Client: The target is a SAM-dependent methyltransferase from Alteromonadales, possibly one domain of it.
Target sequence: MTASALLQQYSTLFQPSGKPVLDLACGAGHNGLYLHQQQIPTIFADQNQTALTSIAAVSGVSTEQCWQVDFEHGEQQLPANHYQGIVVFRYLHRPLIDAIKQAVCSGGIVIYETFTVENRQFGRPNRDAFLLQLGELKAMFSDWECLHYFEGIERNPNRAIAQIVCKKP
Starting binder: MTAEEQILEAAANNEALYKEFTRNAERYLPELKGNPELLQFVAELQDEARFIPDDPEGIPTDEEMDAFWQEFLAQ

Co-folded model of the target and the binder:
């Protein structure tokens, strides 16, 4: 599947104008490209320039929408109150969570899905640094309005994940 | 075995190869320019490599990286 099912289900929360949605650690950009195709203003951020080069080759995507950045090494800061939403898939860097929350505008949306510690039984990711503890994702956003939360095991393919969709007060 | 399956098997056996590659793909594969299929393939490898921790003692040499890609390109 090209874009996450969670994103497809909740992308109608984003507006087709105004401040952009950030596809944070976007990789090949499948999620951000889905938003772009829905005419939602989108920024693609990733440390891998090759991935961003592939995204920028897509018709209608501008190089100004691509941001090469390493959120884990250096003093990179997300701009405050800049995004109507931030989407994060298959990525976890705990020191960045407060910056993510500050970068979303009031009333803005975070969609976040990644793996939990229960994923070790299925292979990668299997290292603590990449894995949410059970309940951790919900706790990170406990001061926001929770629109959706799931934590458990999915099949076909097997993976253990947590998902949240939440709105900044 | 498909080329994708061979690459995934190599990644399982040499995490350092994947990790160094994702940091420096253009250095090891200058033919990335002008090859959209290769760019997409590298981007998918980079997505998998995000779950590999850094290992500075396991950094592959340029020769090891070249051998990796010669085997892939021969497919």
């Amino acid at each position: 599947m090209t874009a996450s099912a969670l994103l497809q289900q909740y992308s109608t929360l984003f507006q087709p104008s105004g401040k952009p949605v950030l596809d944070l650690a976007c990789g090949a950009g499948h999620n951000g490209l889905y938003l772009h195709q829905q005419q939602i203003p989108t920024i693609f951020a990733d440390q891998n320039q090759t991935a961003l080069t592939s995204i920028a080759a897509v018709s209608g995507v501008s190089t100004e929408q691509c941001w090469q950045v390493d959120f884990e090494h250096g003093e990179q800061q997300l701009p405050a109150n800049h995004y109507q939403g931030i989407v994060v898939f298959r990525y976890l860097h705990r020191p960045l969570i407060d910056a993510i929350k500050q970068a979303v505008c009031s009333g803005g949306i975070v969609i976040y899905e990644t793996f939990t510690v229960e994923n070790r039984q299925f292979g990668r990711p299997n290292r603590d640094a990449f894995l949410l503890q059970l309940g951790e994702l919900k706790a990170m956003f406990s001061d926001w309005e929770c629109l959706h939360y799931f934590e458990g095991i999915e099949r076909n393919p097997n993976r253990a994940i947590a998902q949240i969709v939440c709105k900044k007060p | 075995m498909t080329a994708e399956e061979q690459i995934l098997e190599a990644a399982a056996n040499n995490e350092a190869l994947y990790k160094e590659f994702t940091r420096n793909a253009e250095r090891y594969l200058p033919e990335l320019k002008g090859n959209p299929e290769l760019l997409q393939f590298v981007a998918e490898l980079q997505d998998e490599a995000r779950f590999i921790p850094d290992d500075p003692e396991g950094i592959p040499t340029d020769e090891e990286m070249d051998a990796f890609w010669q085997e892939f390109l021969a497919q």
Structures and outcomes here are a prediction model's reading of the interface, not laboratory results. First substitution: glutamate 26 to aspartate, on the binder's second helix. The model can't place the starting binder reliably, so Glu26 has no contacts to report. Is the mutant a better binder, a worse one, or equivalent?

Consultant: A better binder, by a large predicted margin, and it becomes the template. The side chain of Asp26 hydrogen-bonds to the backbone of target Gln49 and Thr50 and to the Thr50 side chain, while its own backbone also bonds to Thr50. The charge is unchanged, so the shorter acid probably just fits better here.

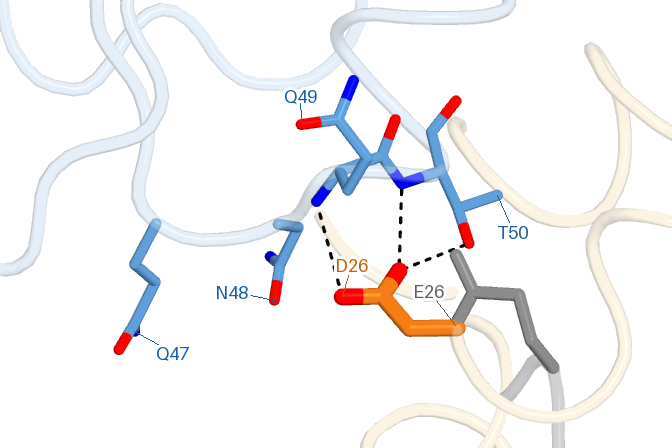
Glutamate 26 to aspartate, with the old side chain gray, the new one orange and target residues Gln47, Asn48, Gln49 and Thr50 blue. Dashes in these pictures mark polar contacts in a single prediction; the text follows the consensus of the predictions, so the two can differ.

Client: Next, proline 36 to glutamate, at the start of the third helix. Pro36 has no steady contact with the target. Should I expect binding to change?

Consultant: Yes, for the worse, by a plain predicted step, so the template stays. Glu36 only grazes target Ala57. That small, nonpolar residue offers a charge no partner, though so light a contact hardly explains the drop.

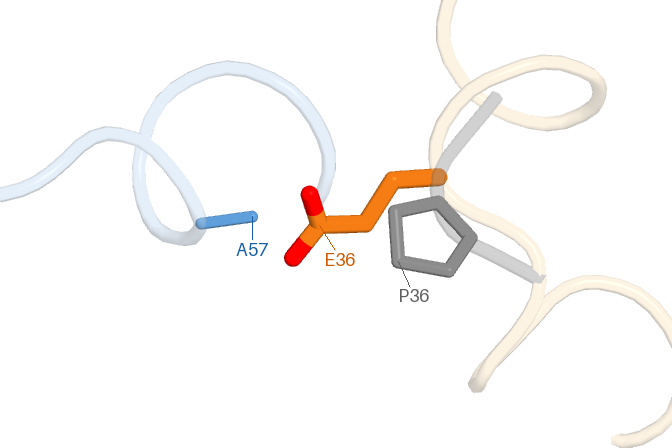
Proline 36 to glutamate, near target Ala57.

Client: Glycine 34 to lysine, at the end of the second helix. Gly34 touches nothing on the target. Can this mutant out-bind the template?

Consultant: No, the prediction is a tie, and the template stays. Lys34 finds no steady target contact either, which fits a neutral result.

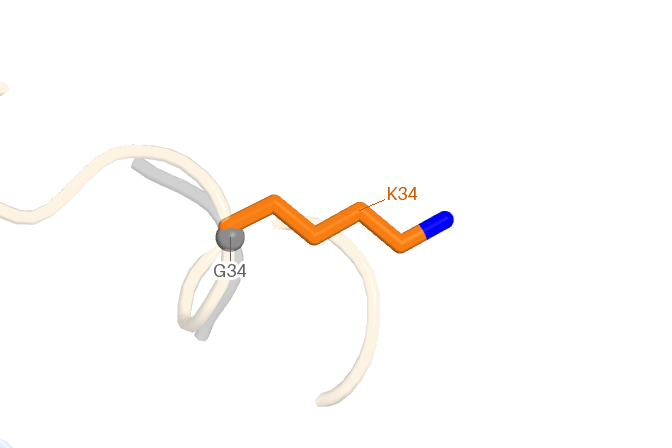
Glycine 34 to lysine, with no target residue close enough to be drawn.

Client: Imagine two substitutions together: aspartate 26 to histidine and glutamine 46 to tyrosine. Asp26 makes the hydrogen bonds to target Gln49 and Thr50; Gln46, on the third helix, rests against target Asn48. How would affinity compare?

Consultant: Far lower predicted affinity than the template, which stays. The model no longer finds a dependable binding arrangement, so there are no new contacts to read. Losing the acid at 26 is a plausible cause, but the pair can't be separated.

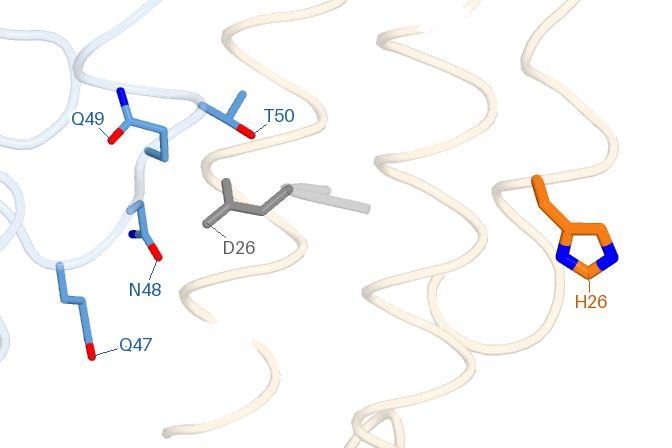
Aspartate 26 to histidine, laid onto the template's pose beside target Gln47, Asn48, Gln49 and Thr50.

Client: Proline 56 to leucine, in the loop after the third helix. Pro56 has no steady target contact. Better, worse or equivalent?

Consultant: Better, again by a large predicted margin, and this mutant is the new template. Leu56 itself only brushes target Arg127, but neighbouring Asp55 now forms a salt bridge with that arginine. Contacts from binder Ala43 and Ile52 disappear. The gained pairing of opposite charges may outweigh them.

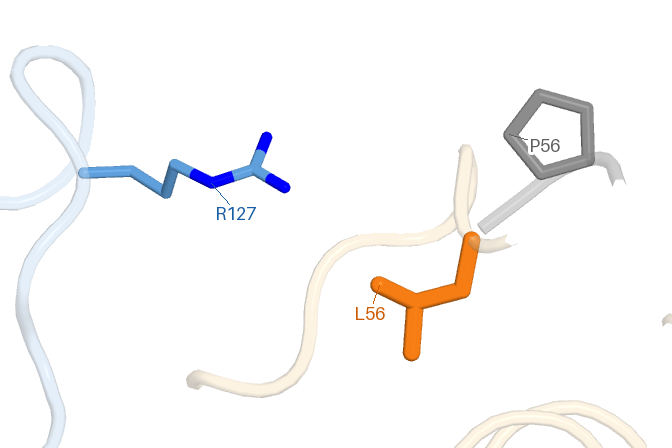
Proline 56 to leucine, near target Arg127.

Client: Glycine 34 to lysine again, now on the new template. Gly34 still touches nothing. Does binding stay intact?

Consultant: No, it changes for the worse, and by a lot in the prediction. The template stays. Lys34 reaches no target residue. Elsewhere, binder Arg50 loses its hydrogen bond to the backbone of target Phe89, while Ala43 settles against target Ala51. Nothing at position 34 explains so large a drop.

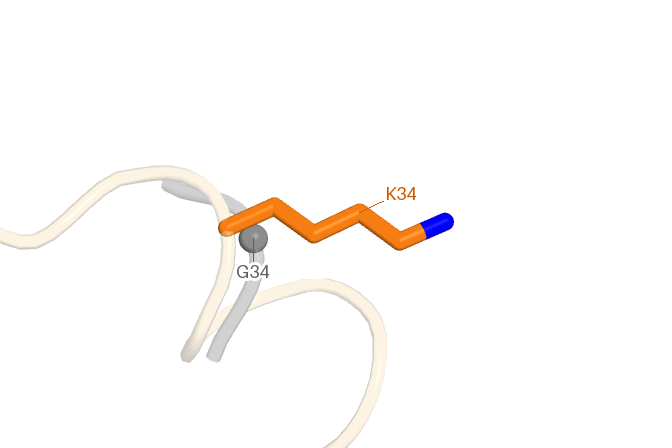
Glycine 34 to lysine on the later template, with no target residue close enough to be drawn.

Client: Now three at once: glycine 34 to lysine, proline 36 to glutamate and glutamine 40 to arginine. Gly34 and Pro36 have no steady contacts; Gln40, on the third helix, lightly meets target Ser54. Can this mutant out-bind the template?

Consultant: Yes, it is predicted to, by a plain step, and it becomes the template. Arg40 hydrogen-bonds to the Ala28 backbone and to Ser54, and lies against Ala28. Glu36 grazes Ala57, and Lys34 still touches nothing. Binder Asp47 gains contacts with target Gly27 and Ala28, while Arg50 loses a salt bridge with target Asp46. Arg40's longer, polar reach may help, but no single substitution earns the credit.

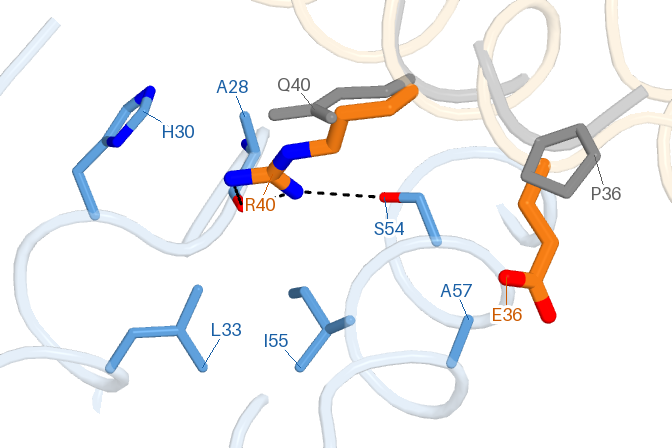
Glutamine 40 to arginine and proline 36 to glutamate, near target Ala28, Ser54 and Ala57.

Client: Imagine the template with only aspartate 47 to leucine. Asp47, on the third helix, lies against target Gly27 and Ala28, bonds to the Ala28 backbone, and pairs with target Arg90 through a salt bridge and a backbone hydrogen bond. How would affinity compare?

Consultant: Much lower, by prediction, so the template stays. The model loses its reliable pose. Leucine has no charge to offer Arg90 and no polar group for the Ala28 backbone, which is the likely reason.

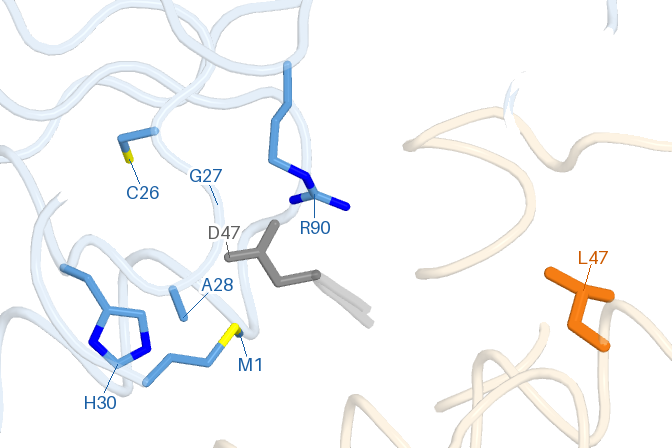
Aspartate 47 to leucine, laid onto the template's pose beside target Gly27, Ala28 and Arg90.

Client: The same aspartate 47 to leucine, joined by leucine 29 to tyrosine. Leu29, on the second helix, sits against target Gln49 and Thr53; Asp47 has the contacts just described. Better binder, worse or equivalent?

Consultant: Worse, again by a wide predicted margin; the template stays. No trustworthy pose emerges. Losing Asp47 is enough by itself to produce such a result, so this mutant says little about tyrosine at 29.

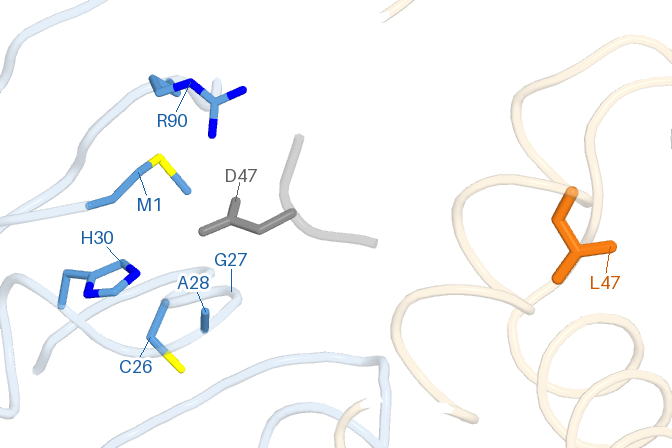
Aspartate 47 to leucine in the double mutant, laid onto the template's pose beside target Gly27, Ala28 and Arg90.

Client: Leucine 29 to methionine, glutamate 36 to glutamine and arginine 50 to serine. Leu29 meets Gln49 and Thr53, Glu36 grazes Ala57, and Arg50, late in the third helix, hydrogen-bonds to the target backbone at Ala25, Phe89 and Arg90, despite Arg90's like charge nearby. Should I expect a change?

Consultant: Yes, for the worse, and a large one in the prediction. The template stays, and the mutant's pose can't be trusted. Serine is too short to replace arginine's reach, a likely contributor, but three substitutions share the blame.

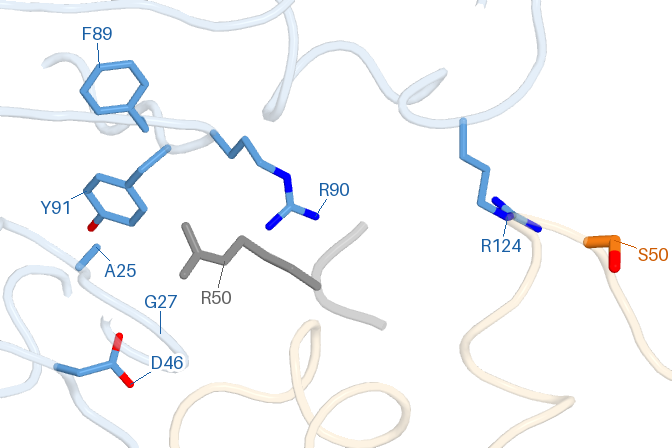
Arginine 50 to serine, laid onto the template's pose beside target Ala25, Phe89 and Arg90.

Client: Leucine 39 to glutamate with isoleucine 52 to serine. Leu39, on the third helix, rests on target Thr53 and Ser54; Ile52, in the following loop, lightly touches target Arg124. Can this mutant out-bind the template?

Consultant: No, it is predicted to fall far short, and the template stays. The binding pose becomes unreliable. Both substitutions swap a greasy side chain for a polar one, which probably weakens the packing, but their effects aren't separated.

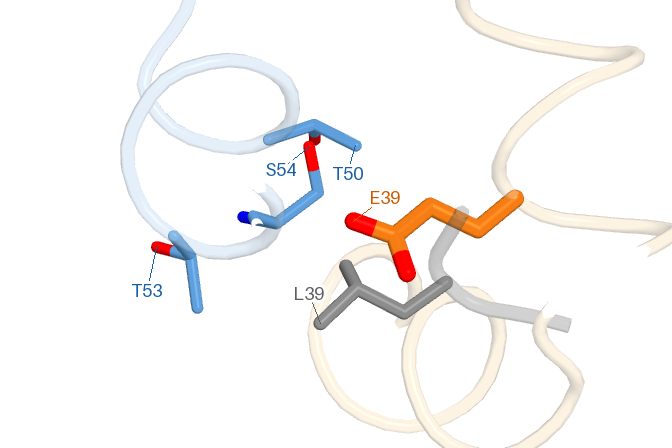
Leucine 39 to glutamate, laid onto the template's pose beside target Thr50, Thr53 and Ser54.

Client: Phenylalanine 51 to isoleucine and proline 53 to tyrosine, both in the loop after the third helix. Phe51 packs among target Arg90, Phe115, Pro125 and Phe130; Pro53 lies on Arg124 and Arg127. How would affinity compare?

Consultant: Far lower than the template's, by prediction, so the template stays. Ile51 keeps only Phe115, and Tyr53 has no steady contact. Binder Asp26, Leu29 and Glu44 also lose contacts, despite a few gains elsewhere. The smaller, non-aromatic Ile51 probably fills the pocket less well, though Tyr53 may share the blame.

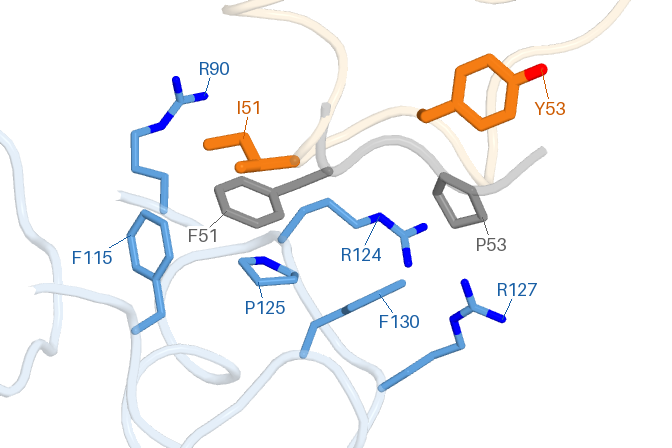
Phenylalanine 51 to isoleucine and proline 53 to tyrosine, near target Arg90, Phe115, Arg124, Pro125, Arg127 and Phe130.

Client: Glutamate 4 to arginine and arginine 40 to phenylalanine. Glu4, on the first helix, touches nothing; Arg40 has its bonds to the Ala28 backbone and Ser54. Better, worse or equivalent?

Consultant: Better, by a plain predicted step, and this becomes the template. Phe40 trades those hydrogen bonds for packing against Ser54 and Ala57. Arg4 still has no steady contact, while binder Glu15 now lies against target Arg124. A greasy ring plausibly suits Ala57, but the two substitutions came together.

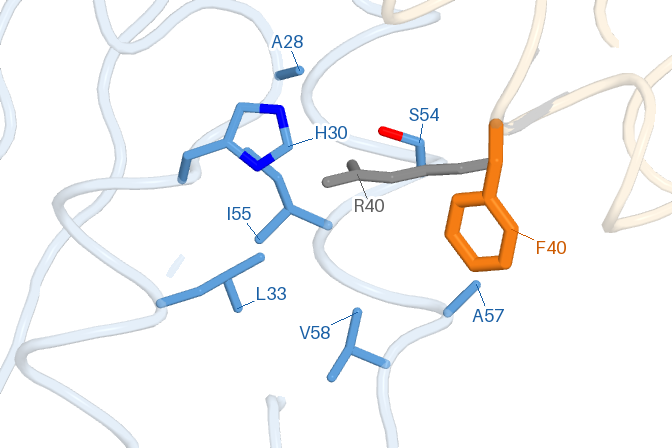
Arginine 40 to phenylalanine, near target Ala28, Ser54 and Ala57.

Client: Lysine 33 to alanine, with phenylalanine 40 back to arginine. Lys33, on the second helix, rests on target Thr53; Phe40 packs on Ser54 and Ala57. Does binding stay intact?

Consultant: No, the prediction is a plain change for the worse, and the template stays. Ala33 touches nothing, and Arg40 only skims Ser54 and Val58. Glu15 leaves Arg124, and Asp26 loses its backbone bond to Thr50. Reduced packing at both positions is the likely cause, in unknown shares.

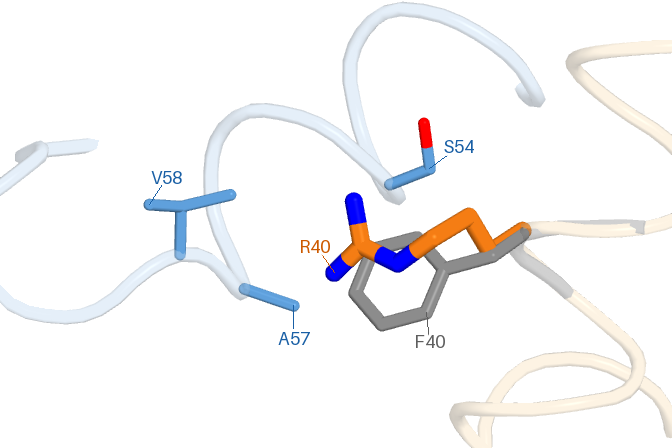
Phenylalanine 40 to arginine, near target Ser54, Ala57 and Val58.

Client: Arginine 50 to methionine alone. Arg50 bonds to the target backbone at Ala25, Phe89 and Arg90, and lies along Arg90. Can this mutant out-bind the template?

Consultant: No, it is predicted to fall plainly short, so the template stays. Met50 still packs on Arg90 and removes the like charge, but it can't make arginine's hydrogen bonds. That loss is the likely reason. Asp47's salt bridge with Arg90 goes too, as do contacts from Glu15 and Asp26.

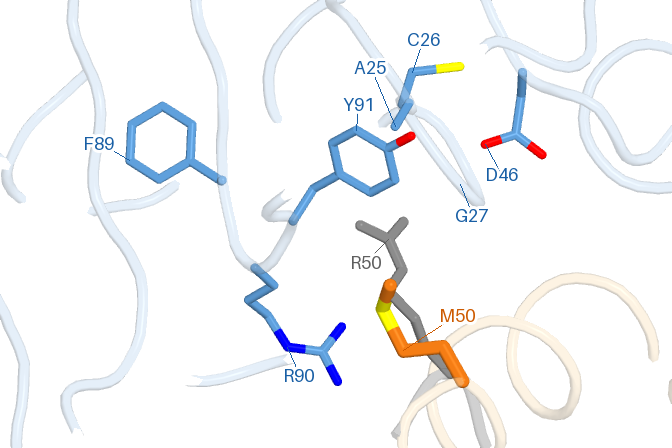
Arginine 50 to methionine, near target Ala25, Phe89 and Arg90.

Client: Imagine glutamine 46 to alanine, arginine 50 to lysine and phenylalanine 51 to methionine. Gln46 rests on Asn48, Arg50 holds the target backbone, and Phe51 fills the space among Arg90, Phe115, Pro125 and Phe130. How would affinity compare?

Consultant: Lower than the template's, by a plain predicted step; the template stays. Ala46 hardly meets Asn48. Lys50 keeps its bonds to the Ala25 and Phe89 backbones but not to Arg90's. Met51 keeps all four of Phe51's neighbours. The smaller side chain at 46 and the lost bond at 50 may both contribute.

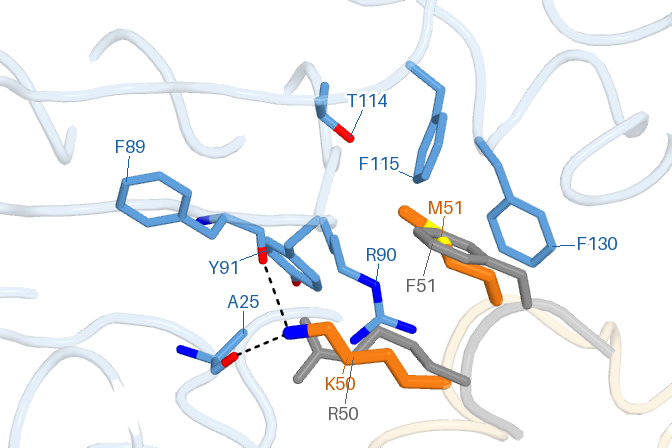
Arginine 50 to lysine and phenylalanine 51 to methionine, near target Ala25, Phe89, Arg90, Phe115 and Phe130.

Client: Alanine 25 to leucine and lysine 33 to leucine, both on the second helix. Ala25 sits against target Thr50, and Lys33 against Thr53. Better, worse or equivalent?

Consultant: Worse, by a large predicted margin, and the template stays. Leu25 still meets Thr50, but Leu33 only grazes Thr53. Next door, Asp26 loses its contacts with Gln49 and its backbone bond to Thr50. The bulkier Leu25 may crowd that spot, though Leu33 is not ruled out. New contacts, including a salt bridge from binder Glu48 to Arg90, don't compensate.

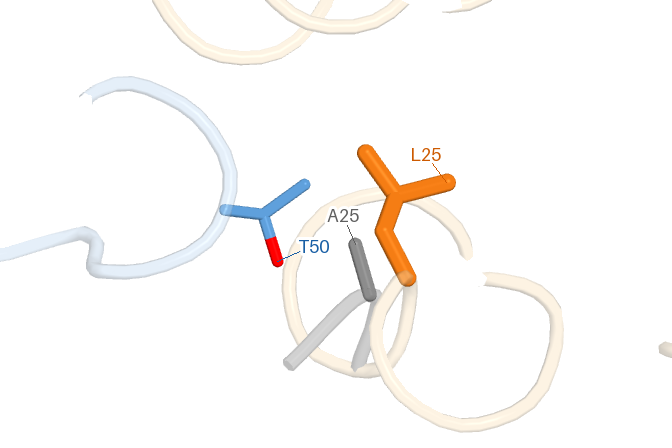
Alanine 25 to leucine, near target Thr50.

Client: Glutamate 36 to tyrosine, on the third helix. Glu36 grazes Ala57. Should I expect a change?

Consultant: Yes, for the worse, and a large one by prediction. The template stays. The model finds no reliable pose, and the slight contact Glu36 had doesn't explain why. Tyrosine's bulk is one possibility.

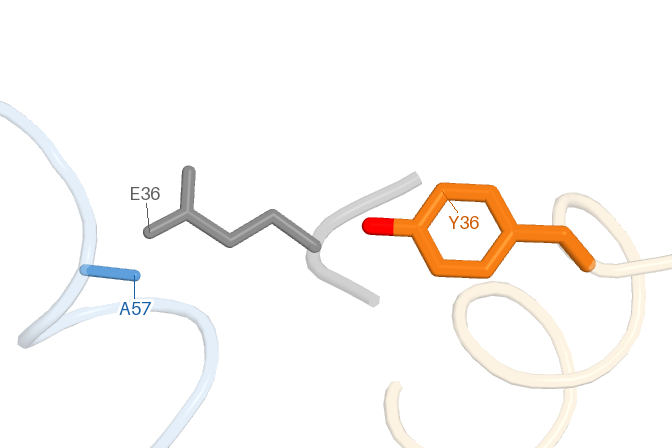
Glutamate 36 to tyrosine, laid onto the template's pose beside target Ala57.

Client: Which design is the overall best?

Consultant: The mutant that brought in Arg4 and Phe40, predicted to be far better than the starting binder. It also carries Asp26, Lys34, Glu36 and Leu56.
Best design: MTAREQILEAAANNEALYKEFTRNADRYLPELKKNEELLFFVAELQDEARFIPDDLEGIPTDEEMDAFWQEFLAQ

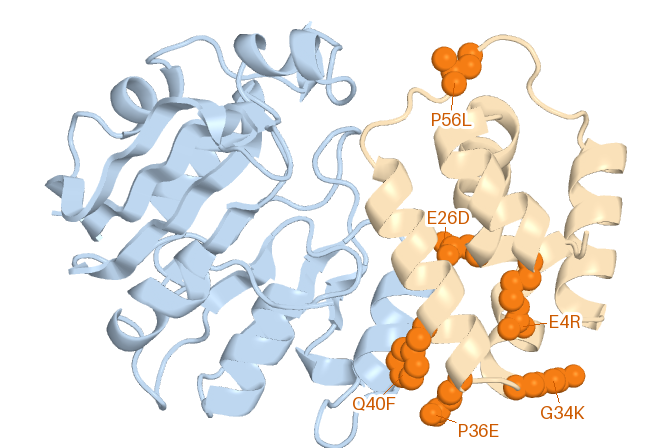
The whole complex, target pale blue and binder pale orange, with the side chains that differ from the starting binder as orange spheres.

Client: So what does this target want from a binder?

Consultant: The predictions favor a short acid at 26 for target Gln49 and Thr50, with small Ala25 beside it. They favor an acid at 47 for Ala28 and Arg90; leucine there is costly even alone. Position 50 wants arginine, whose hydrogen bonds to the target backbone methionine can't replace.

Around these, greasy side chains suit the packing positions: Leu29 and Leu39 over Thr53, Phe40 over Ser54 and Ala57, and Phe51 among Arg90, Phe115, Pro125 and Phe130. The evidence is softer here, because every substitution at those positions came with others. The same doubt covers Lys33 on Thr53 and Gln46 on Asn48.

In the loop, Leu56 is favored, alongside Asp55's salt bridge with Arg127, and Pro53 is best left alone. Avoid tyrosine at 36. Finally, treat positions without contacts cautiously: lysine 34 looks neutral, harmful or acceptable depending on the template around it.